# A nanobody against the toxin RelE

The starting design was a nanobody (VHH) set against RelE, an mRNA interferase toxin from Pseudomonadota.

Target sequence: MGVEYVVEWDPKALKELRKLDGAVRLQFLKKLEERQGRPRVPGDALHGMKDCYKIKLRGAGYRLVYRVEDERIVILVLAIGKRERSLVYEQAGKR

Starting nanobody: QVQLVETGGGLVQPGGSLRLSCTASGFLFNLGALNWVRQAPGKGLEWLSGIDLIDGSTYYVDSVKGRFTISRDNAKNTLYLQMNSLQPDDTAVYFCARSLMEVRGNPRAMDYWGQGTQVTVSS

Computed backbone of the complex, before any changes:
Amino acid sequence: MGVEYVVEWDPKALKELRKLDGAVRLQFLKKLEERQGRPRVPGDALHGMKDCYKIKLRGAGYRLVYRVEDERIVILVLAIGKRERSLVYEQAGKR
Amino acid sequence: QVQLVETGGGLVQPGGSLRLSCTASGFLFNLGALNWVRQAPGKGLEWLSGIDLIDGSTYYVDSVKGRFTISRDNAKNTLYLQMNSLQPDDTAVYFCARSLMEVRGNPRAMDYWGQGTQVTVSS
Repeated sequence: MGVEYVVEWDPKALKELRKLDGAVRLQFLKKLEERQGRPRVPGDALHGMKDCYKIKLRGAGYRLVYRVEDERIVILVLAIGKRERSLVYEQAGKR
Repeated sequence: QVQLVETGGGLVQPGGSLRLSCTASGFLFNLGALNWVRQAPGKGLEWLSGIDLIDGSTYYVDSVKGRFTISRDNAKNTLYLQMNSLQPDDTAVYFCARSLMEVRGNPRAMDYWGQGTQVTVSS
């Protein structure tokens, strides 16, 4: 029995999405669509951040961080940014 | 898995109005954009209007701006096109189509298409 998670956006994450180059933005949207059926990907789980996972784009250095909220059947996108000194993960943790 | 079904087409007199509907089924569309595209007899595809599913922004080609209104009912998973002041040049098959990004003016960026509904504007 398949369940489709709805993508929701922290307001700051949505602003970060809009600032991305179009090719990078498209790749993230494709990957989010792929995860809507099975959002918990063990290889991308973030240590120390409960229910949070990352999507990374090789070569571009960008990360997207989301939290899975099973009770609402939601993928909440928390932050998008470059992986410079873990800034994107720190920002996601505050949101 | 995604299906788009258009309804609401028909025959209308010049100056008349029609409202087209497009119902989506399968995976829930909450990313990308939904678009209206038409094809007049013997002509290519013409993008008309789109709505961004993430932020709700709407876009129109200049030739229909002010006459056509795109809208969406999220509870019904349905896209609408209200068409006013119709003229014979609006005669076409009207398609509902999905693109993963807003791609104003580019029908080739659509990855899911409905079967279309015929609109005929004639005296």

All structures and effects on binding were computed by structure prediction, and none was measured. Residues are numbered sequentially along each chain, without an antibody numbering scheme.

The nanobody used all three CDR loops to cover a surface made of a strand and neighbouring helices. In CDR1, F27 lay against target E4, and L31 reached both V7 on the target's strand and E33 on a helix. In CDR2, I54 rested on target W9, while D55 formed a salt bridge with target R18. CDR3 supplied another salt bridge, from R98 to target E33, and a hydrophobic pair: L100 against target L26 and K30, and M101 against target G22 and L26.

Each new design was made from the incumbent, the best design so far, and compared with it.

## N30M and L31Y

The first design combined N30M and L31Y in CDR1, and predicted binding was weaker. N30 had only grazed target V6, V7 and Q36, while L31 sat against target V7 and E33. With both side chains enlarged, the nanobody could not be placed reliably. Crowding beside the strand is plausible, but neither edit can be blamed alone, and both were dropped.

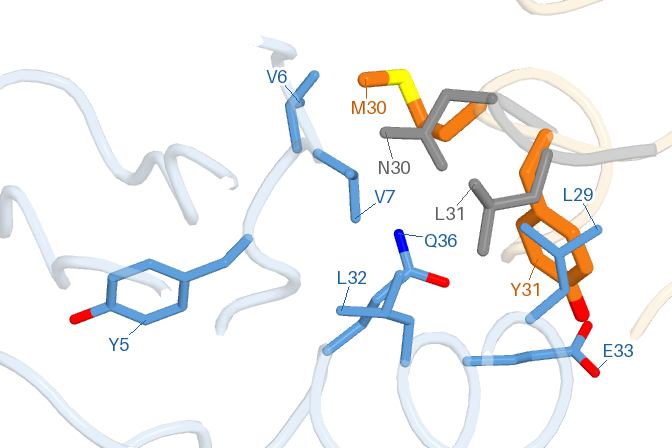
N30M and L31Y laid onto the earlier pose near target V6, V7, E33 and Q36, with old side chains in gray, new ones in orange and target residues in blue. Throughout, dashed lines are the polar contacts of just the one model drawn; the discussion ignores those that don't recur across predictions.

## L100H

L100H in CDR3 weakened predicted binding and was discarded. The leucine had rested on target L26 and K30, whereas the histidine design had no dependable docking arrangement. A polar ring probably makes a poorer partner for a leucine and the hydrocarbon stem of a lysine.

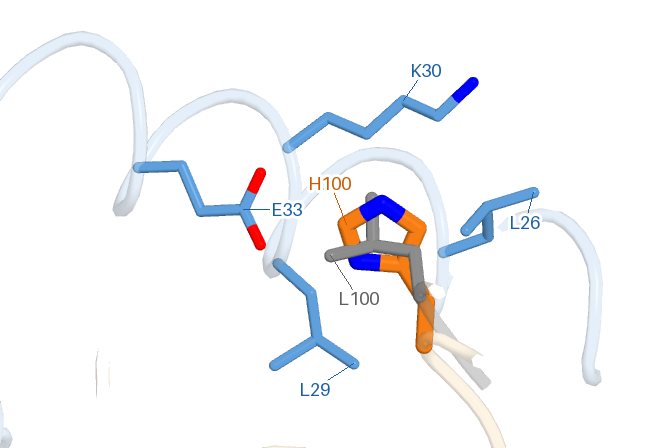
L100H beside target L26, L29, K30 and E33.

## R104G

With R104G in CDR3, predicted binding was weaker, so the arginine stayed. It had made no lasting contact with RelE, yet its removal left the pose uncertain. The contacts do not explain this, although glycine may have made the loop too flexible.

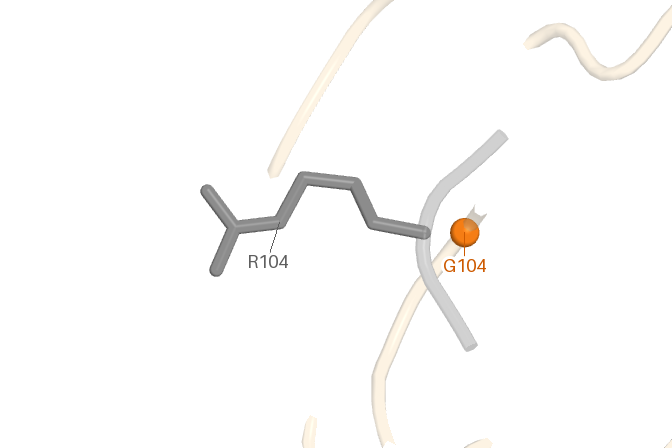
R104G, with no target residue near enough to be drawn.

## T58I and L100P

Pairing T58I in CDR2 with L100P in CDR3 gave weaker predicted binding. T58 had no regular partner on the target, while L100 had covered target L26 and K30. The new design found no well-defined position and was set aside. Proline shortens the side chain's reach and constrains the backbone, but its effect was not separated from that of T58I.

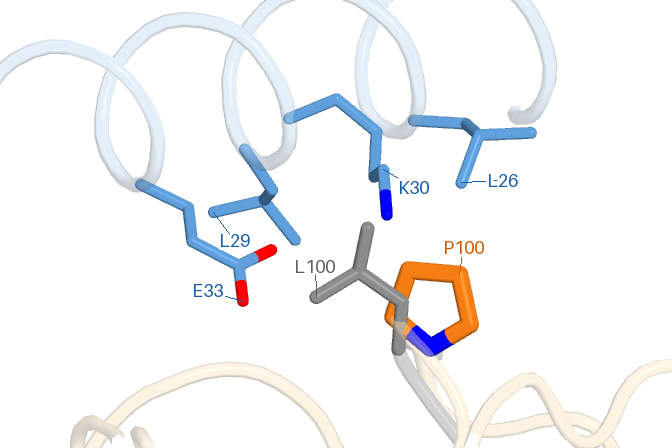
L100P beside target L26, L29, K30 and E33.

## L28D

The CDR1 edit L28D was predicted to bind more weakly than the incumbent. L28 had brushed target E4 and V6, and with aspartate there the complex was no longer modelled with confidence. A carboxylate would plausibly be unwelcome between an acidic residue and a nonpolar one.

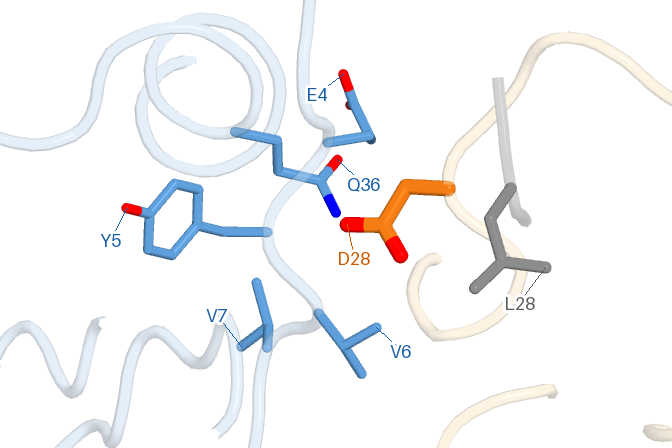
L28D laid onto the earlier pose, near target E4, Y5, V6, V7 and Q36.

## L100A

Trimming the CDR3 leucine with L100A made predicted binding weaker. No reliable pose remained, probably because a methyl group cannot span the surface that leucine had covered on target L26 and K30. Nonpolar character alone seemed insufficient, and leucine was retained.

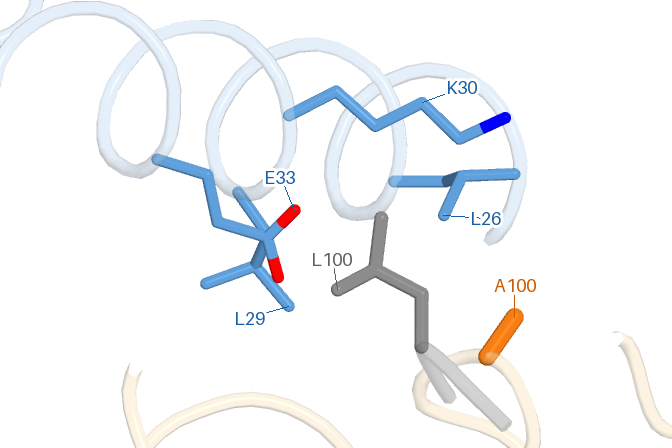
L100A facing target L26, L29, K30 and E33.

## N30D

For N30D in CDR1, predicted binding was far weaker. The asparagine had made only light contact with target V6, V7 and Q36, yet the aspartate design could not be docked with confidence. Aspartate has nearly the same shape but adds a charge and lacks the amide's hydrogen-bond donor, and either difference could have mattered. The starting design remained the incumbent.

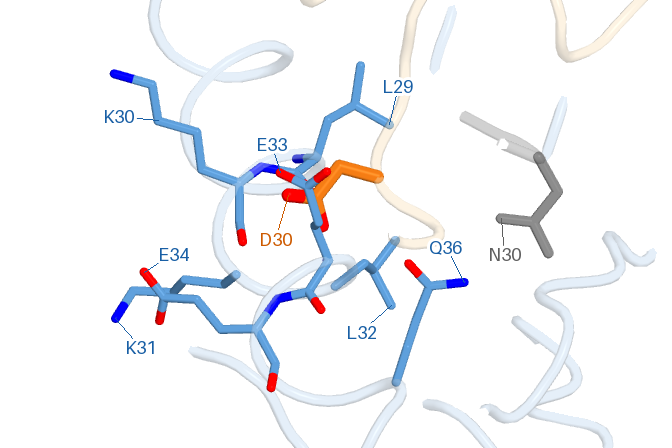
N30D laid onto the earlier pose, with target L29 through E34 and Q36 drawn.

## L34M

L34M in CDR1 strengthened predicted binding, and this design became the incumbent. Neither leucine nor methionine touched the target consistently, so direct contacts offer no explanation. The more flexible methionine may have altered the packing beneath the loop.

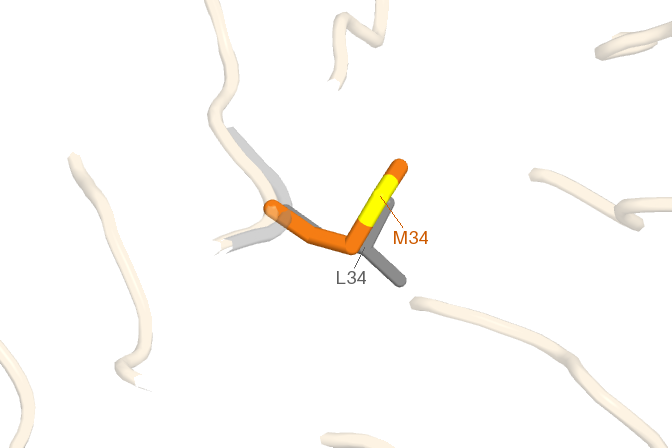
L34M, with no target residue close enough to be shown.

## Y112H

Adding Y112H in CDR3 to the L34M incumbent led to weaker predicted binding. Neither ring engaged RelE steadily, but binder N30 gained contact with target V7 and lost the hydrogen bond to target Q36 that it made in the incumbent. The cost may therefore have been indirect. Tyrosine was kept.

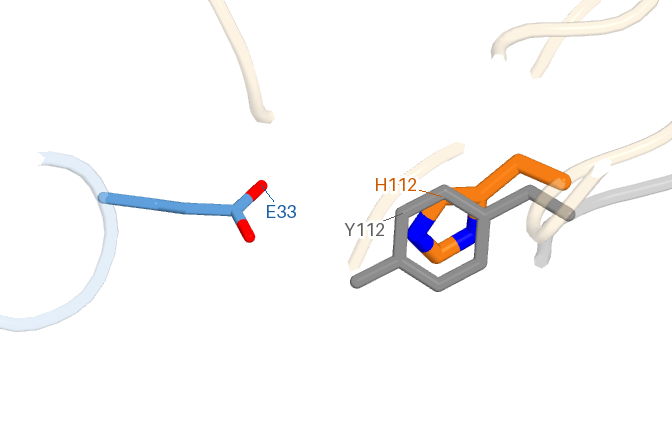
Y112H, shown with target E33.

## N30R and D55W

When N30R in CDR1 was joined with D55W in CDR2, predicted binding became far weaker. In the incumbent, N30 touched target V6 and hydrogen-bonded to target Q36, while D55 paired with target R18. The edited nanobody had no trustworthy placement. Tryptophan cannot form that salt bridge, and arginine may be too long for the asparagine's site, but their shares of the loss are unknown.

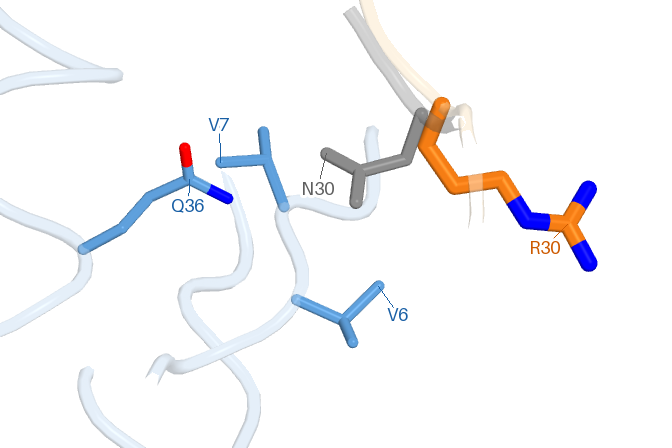
N30R near target V6, V7 and Q36.

## F29L

Predicted binding was far stronger with F29L in CDR1, which was carried forward alongside L34M. Position 29 had no persistent target contact before or after the edit. Its neighbours, however, gained packing on the strand, L28 against target V6 and N30 against target V7. The smaller side chain may have let CDR1 settle more closely onto RelE.

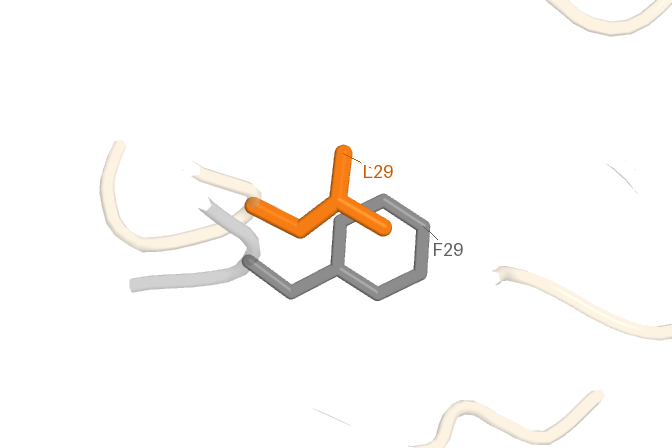
F29L, with no target residue within drawing distance.

## N30Y

N30Y left predicted binding far weaker than that of the new incumbent. By this stage N30 lay against target V7 and hydrogen-bonded to both the V7 backbone and target Q36. With tyrosine, no convincing complex emerged. Its long aromatic side chain probably could not reproduce the compact amide's geometry.

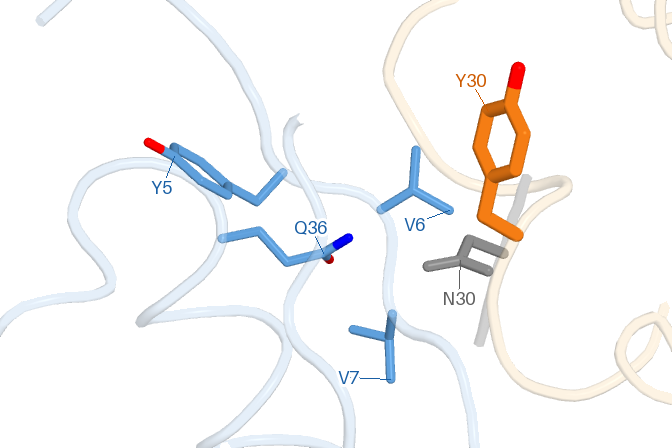
N30Y beside target Y5, V6, V7 and Q36.

## N30H

The edit N30H gave far weaker predicted binding and was not adopted. Histidine preserved the hydrogen bonds to the target's V7 backbone and Q36, and lay against target V6 and V7. Elsewhere, binder I54 gained contact with target L29, but binder L28 parted from target E4 and binder L31 from target L32. The ring may have satisfied its own partners at the expense of the surrounding loop's fit.

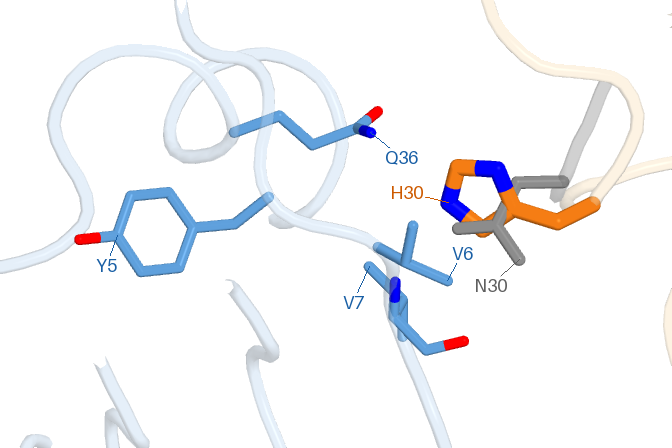
N30H beside target Y5, V6, V7 and Q36.

## L100N

Weaker predicted binding followed L100N, and the incumbent stood. Leucine had spanned target L26, L29 and K30, whereas asparagine reached only L26. A new contact between binder I54 and target L29 did not compensate. The amide is close to leucine in size, which suggests that this helical patch favours a hydrophobic partner.

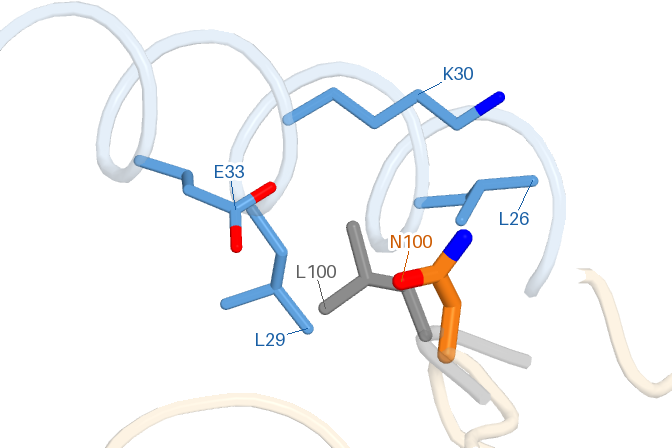
L100N facing target L26, L29, K30 and E33.

## R98P

R98P in CDR3 made predicted binding far weaker and was rejected. Arginine had formed the salt bridge to target E33, and the proline design lacked a credible pose. Losing the charge pair probably contributed, although proline could also have distorted the base of the loop.

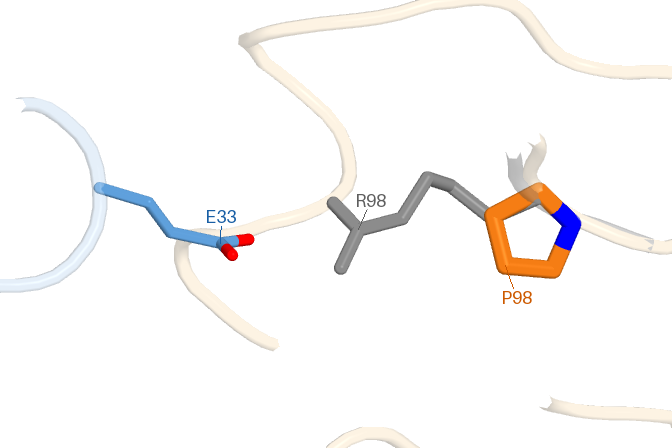
R98P laid onto the earlier pose, with target E33.

## S99A and M101L

Together, S99A and M101L in CDR3 produced stronger predicted binding, and both joined F29L and L34M in the incumbent. Position 99 had no stable target contact in either form. M101 had been touching only target L26, while L101 met target G22, R25 and L26. The branched side chain's broader fit on the helix is a plausible cause, though an indirect contribution from alanine cannot be excluded.

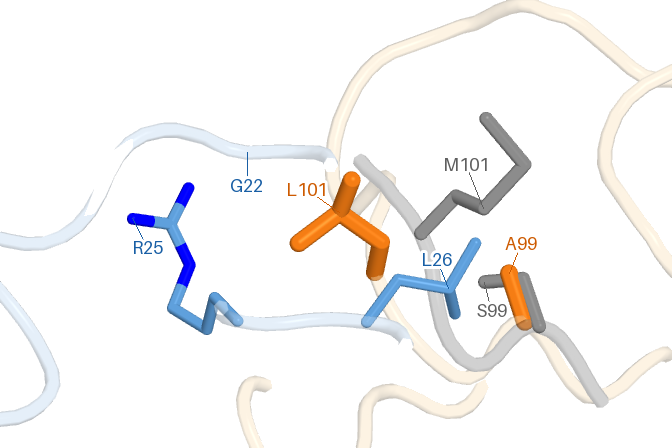
S99A and M101L, with target G22, R25 and L26.

## L28Y and L100F

A design carrying L28Y in CDR1 and L100F in CDR3 was predicted to bind far more weakly. Y28 kept its contacts with target E4 and V6 and added a hydrogen bond to the E4 backbone. F100 kept target L26, L29 and K30 and also reached E33. However, binder N30 lost its packing against target V7, as did binder L101 against target R25. One or both rings may have displaced their neighbours, and neither edit was kept.

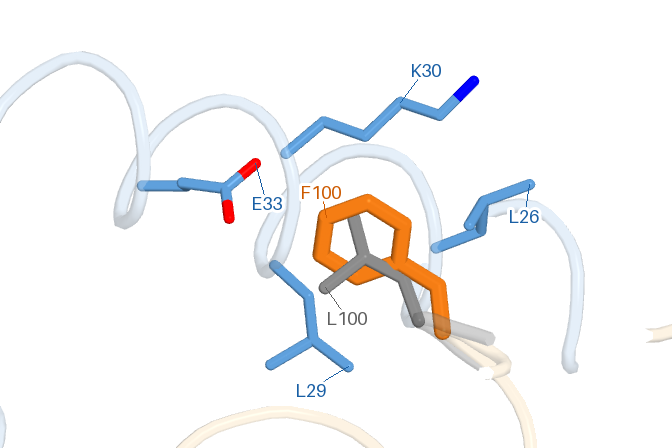
L100F beside target L26, L29, K30 and E33.

## I54L

Predicted binding was essentially unchanged by I54L in CDR2. Both isomers lay against target W9 and L14, suggesting that this hydrophobic patch accepts either branching pattern. The incumbent retained isoleucine.

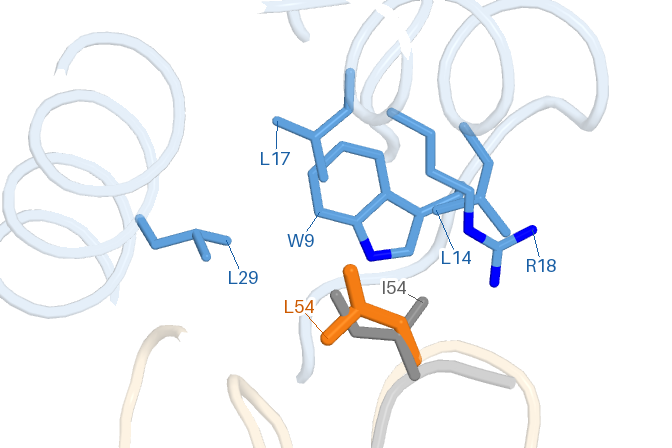
I54L among target W9, L14, L17, R18 and L29.

## N30Y on the S99A and M101L background

Repeated on the current incumbent, N30Y again gave far weaker predicted binding. Asparagine had nestled against target V6 and V7, hydrogen-bonding to the V7 backbone and target Q36, while the tyrosine design could not be positioned with any certainty. The CDR3 edits had apparently made this site no more tolerant.

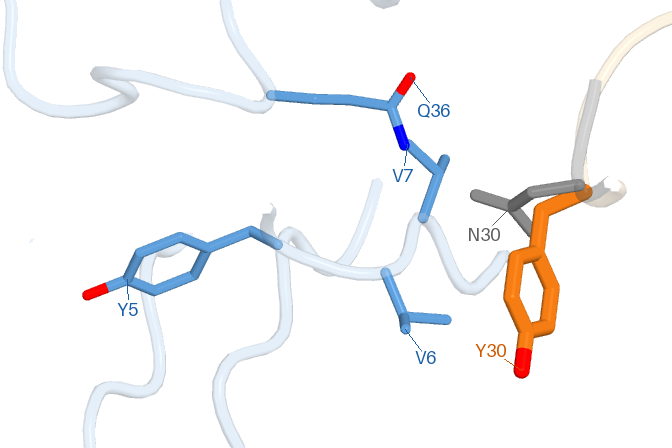
N30Y near target Y5, V6, V7 and Q36.

## The resulting design

The best design overall carried F29L, L34M, S99A and M101L. Its predicted binding was far stronger than that of the starting nanobody, and its interface was modelled with confidence.

Final sequence: QVQLVETGGGLVQPGGSLRLSCTASGFLLNLGAMNWVRQAPGKGLEWLSGIDLIDGSTYYVDSVKGRFTISRDNAKNTLYLQMNSLQPDDTAVYFCARALLEVRGNPRAMDYWGQGTQVTVSS

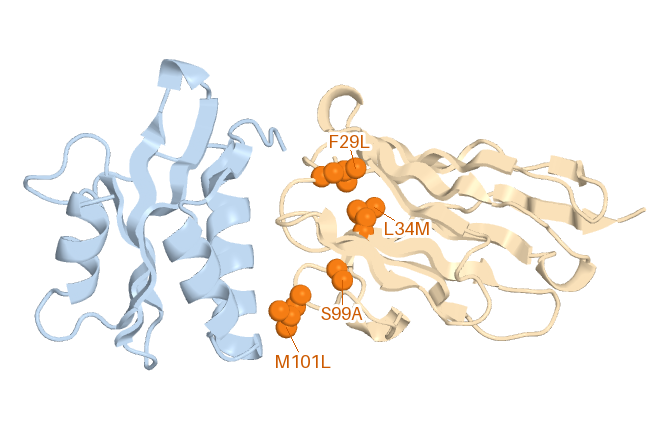
The whole final complex, with RelE in pale blue, the nanobody in pale orange and the side chains changed by F29L, L34M, S99A and M101L as orange spheres.

## What RelE wants from a binder

Along the target's strand, the predictions favour asparagine at binder position 30, where a small neutral amide can hydrogen-bond to the target's V7 backbone and Q36. Leucines flank it, with L28 against target E4 and V6, and L31 against target V7, L32 and E33.

Elsewhere they favour medium-sized aliphatic side chains: L100 on target L26, L29 and K30, L101 (tested only with A99) on target G22, R25 and L26, and isoleucine or leucine at position 54 on target W9 and L14. Salt bridges from binder R98 to target E33 and from binder D55 to target R18 complete the modelled interface. Binder L29 and M34 are preferred, and R104 and Y112 are worth keeping, although none holds the target directly.

The predictions argue against charge or bulk at binder position 30, small or polar residues at 100, an acid at 28 and proline at 98. They also disfavour aromatic rings at 28 and 100 together, where added local contacts came with far weaker predicted binding.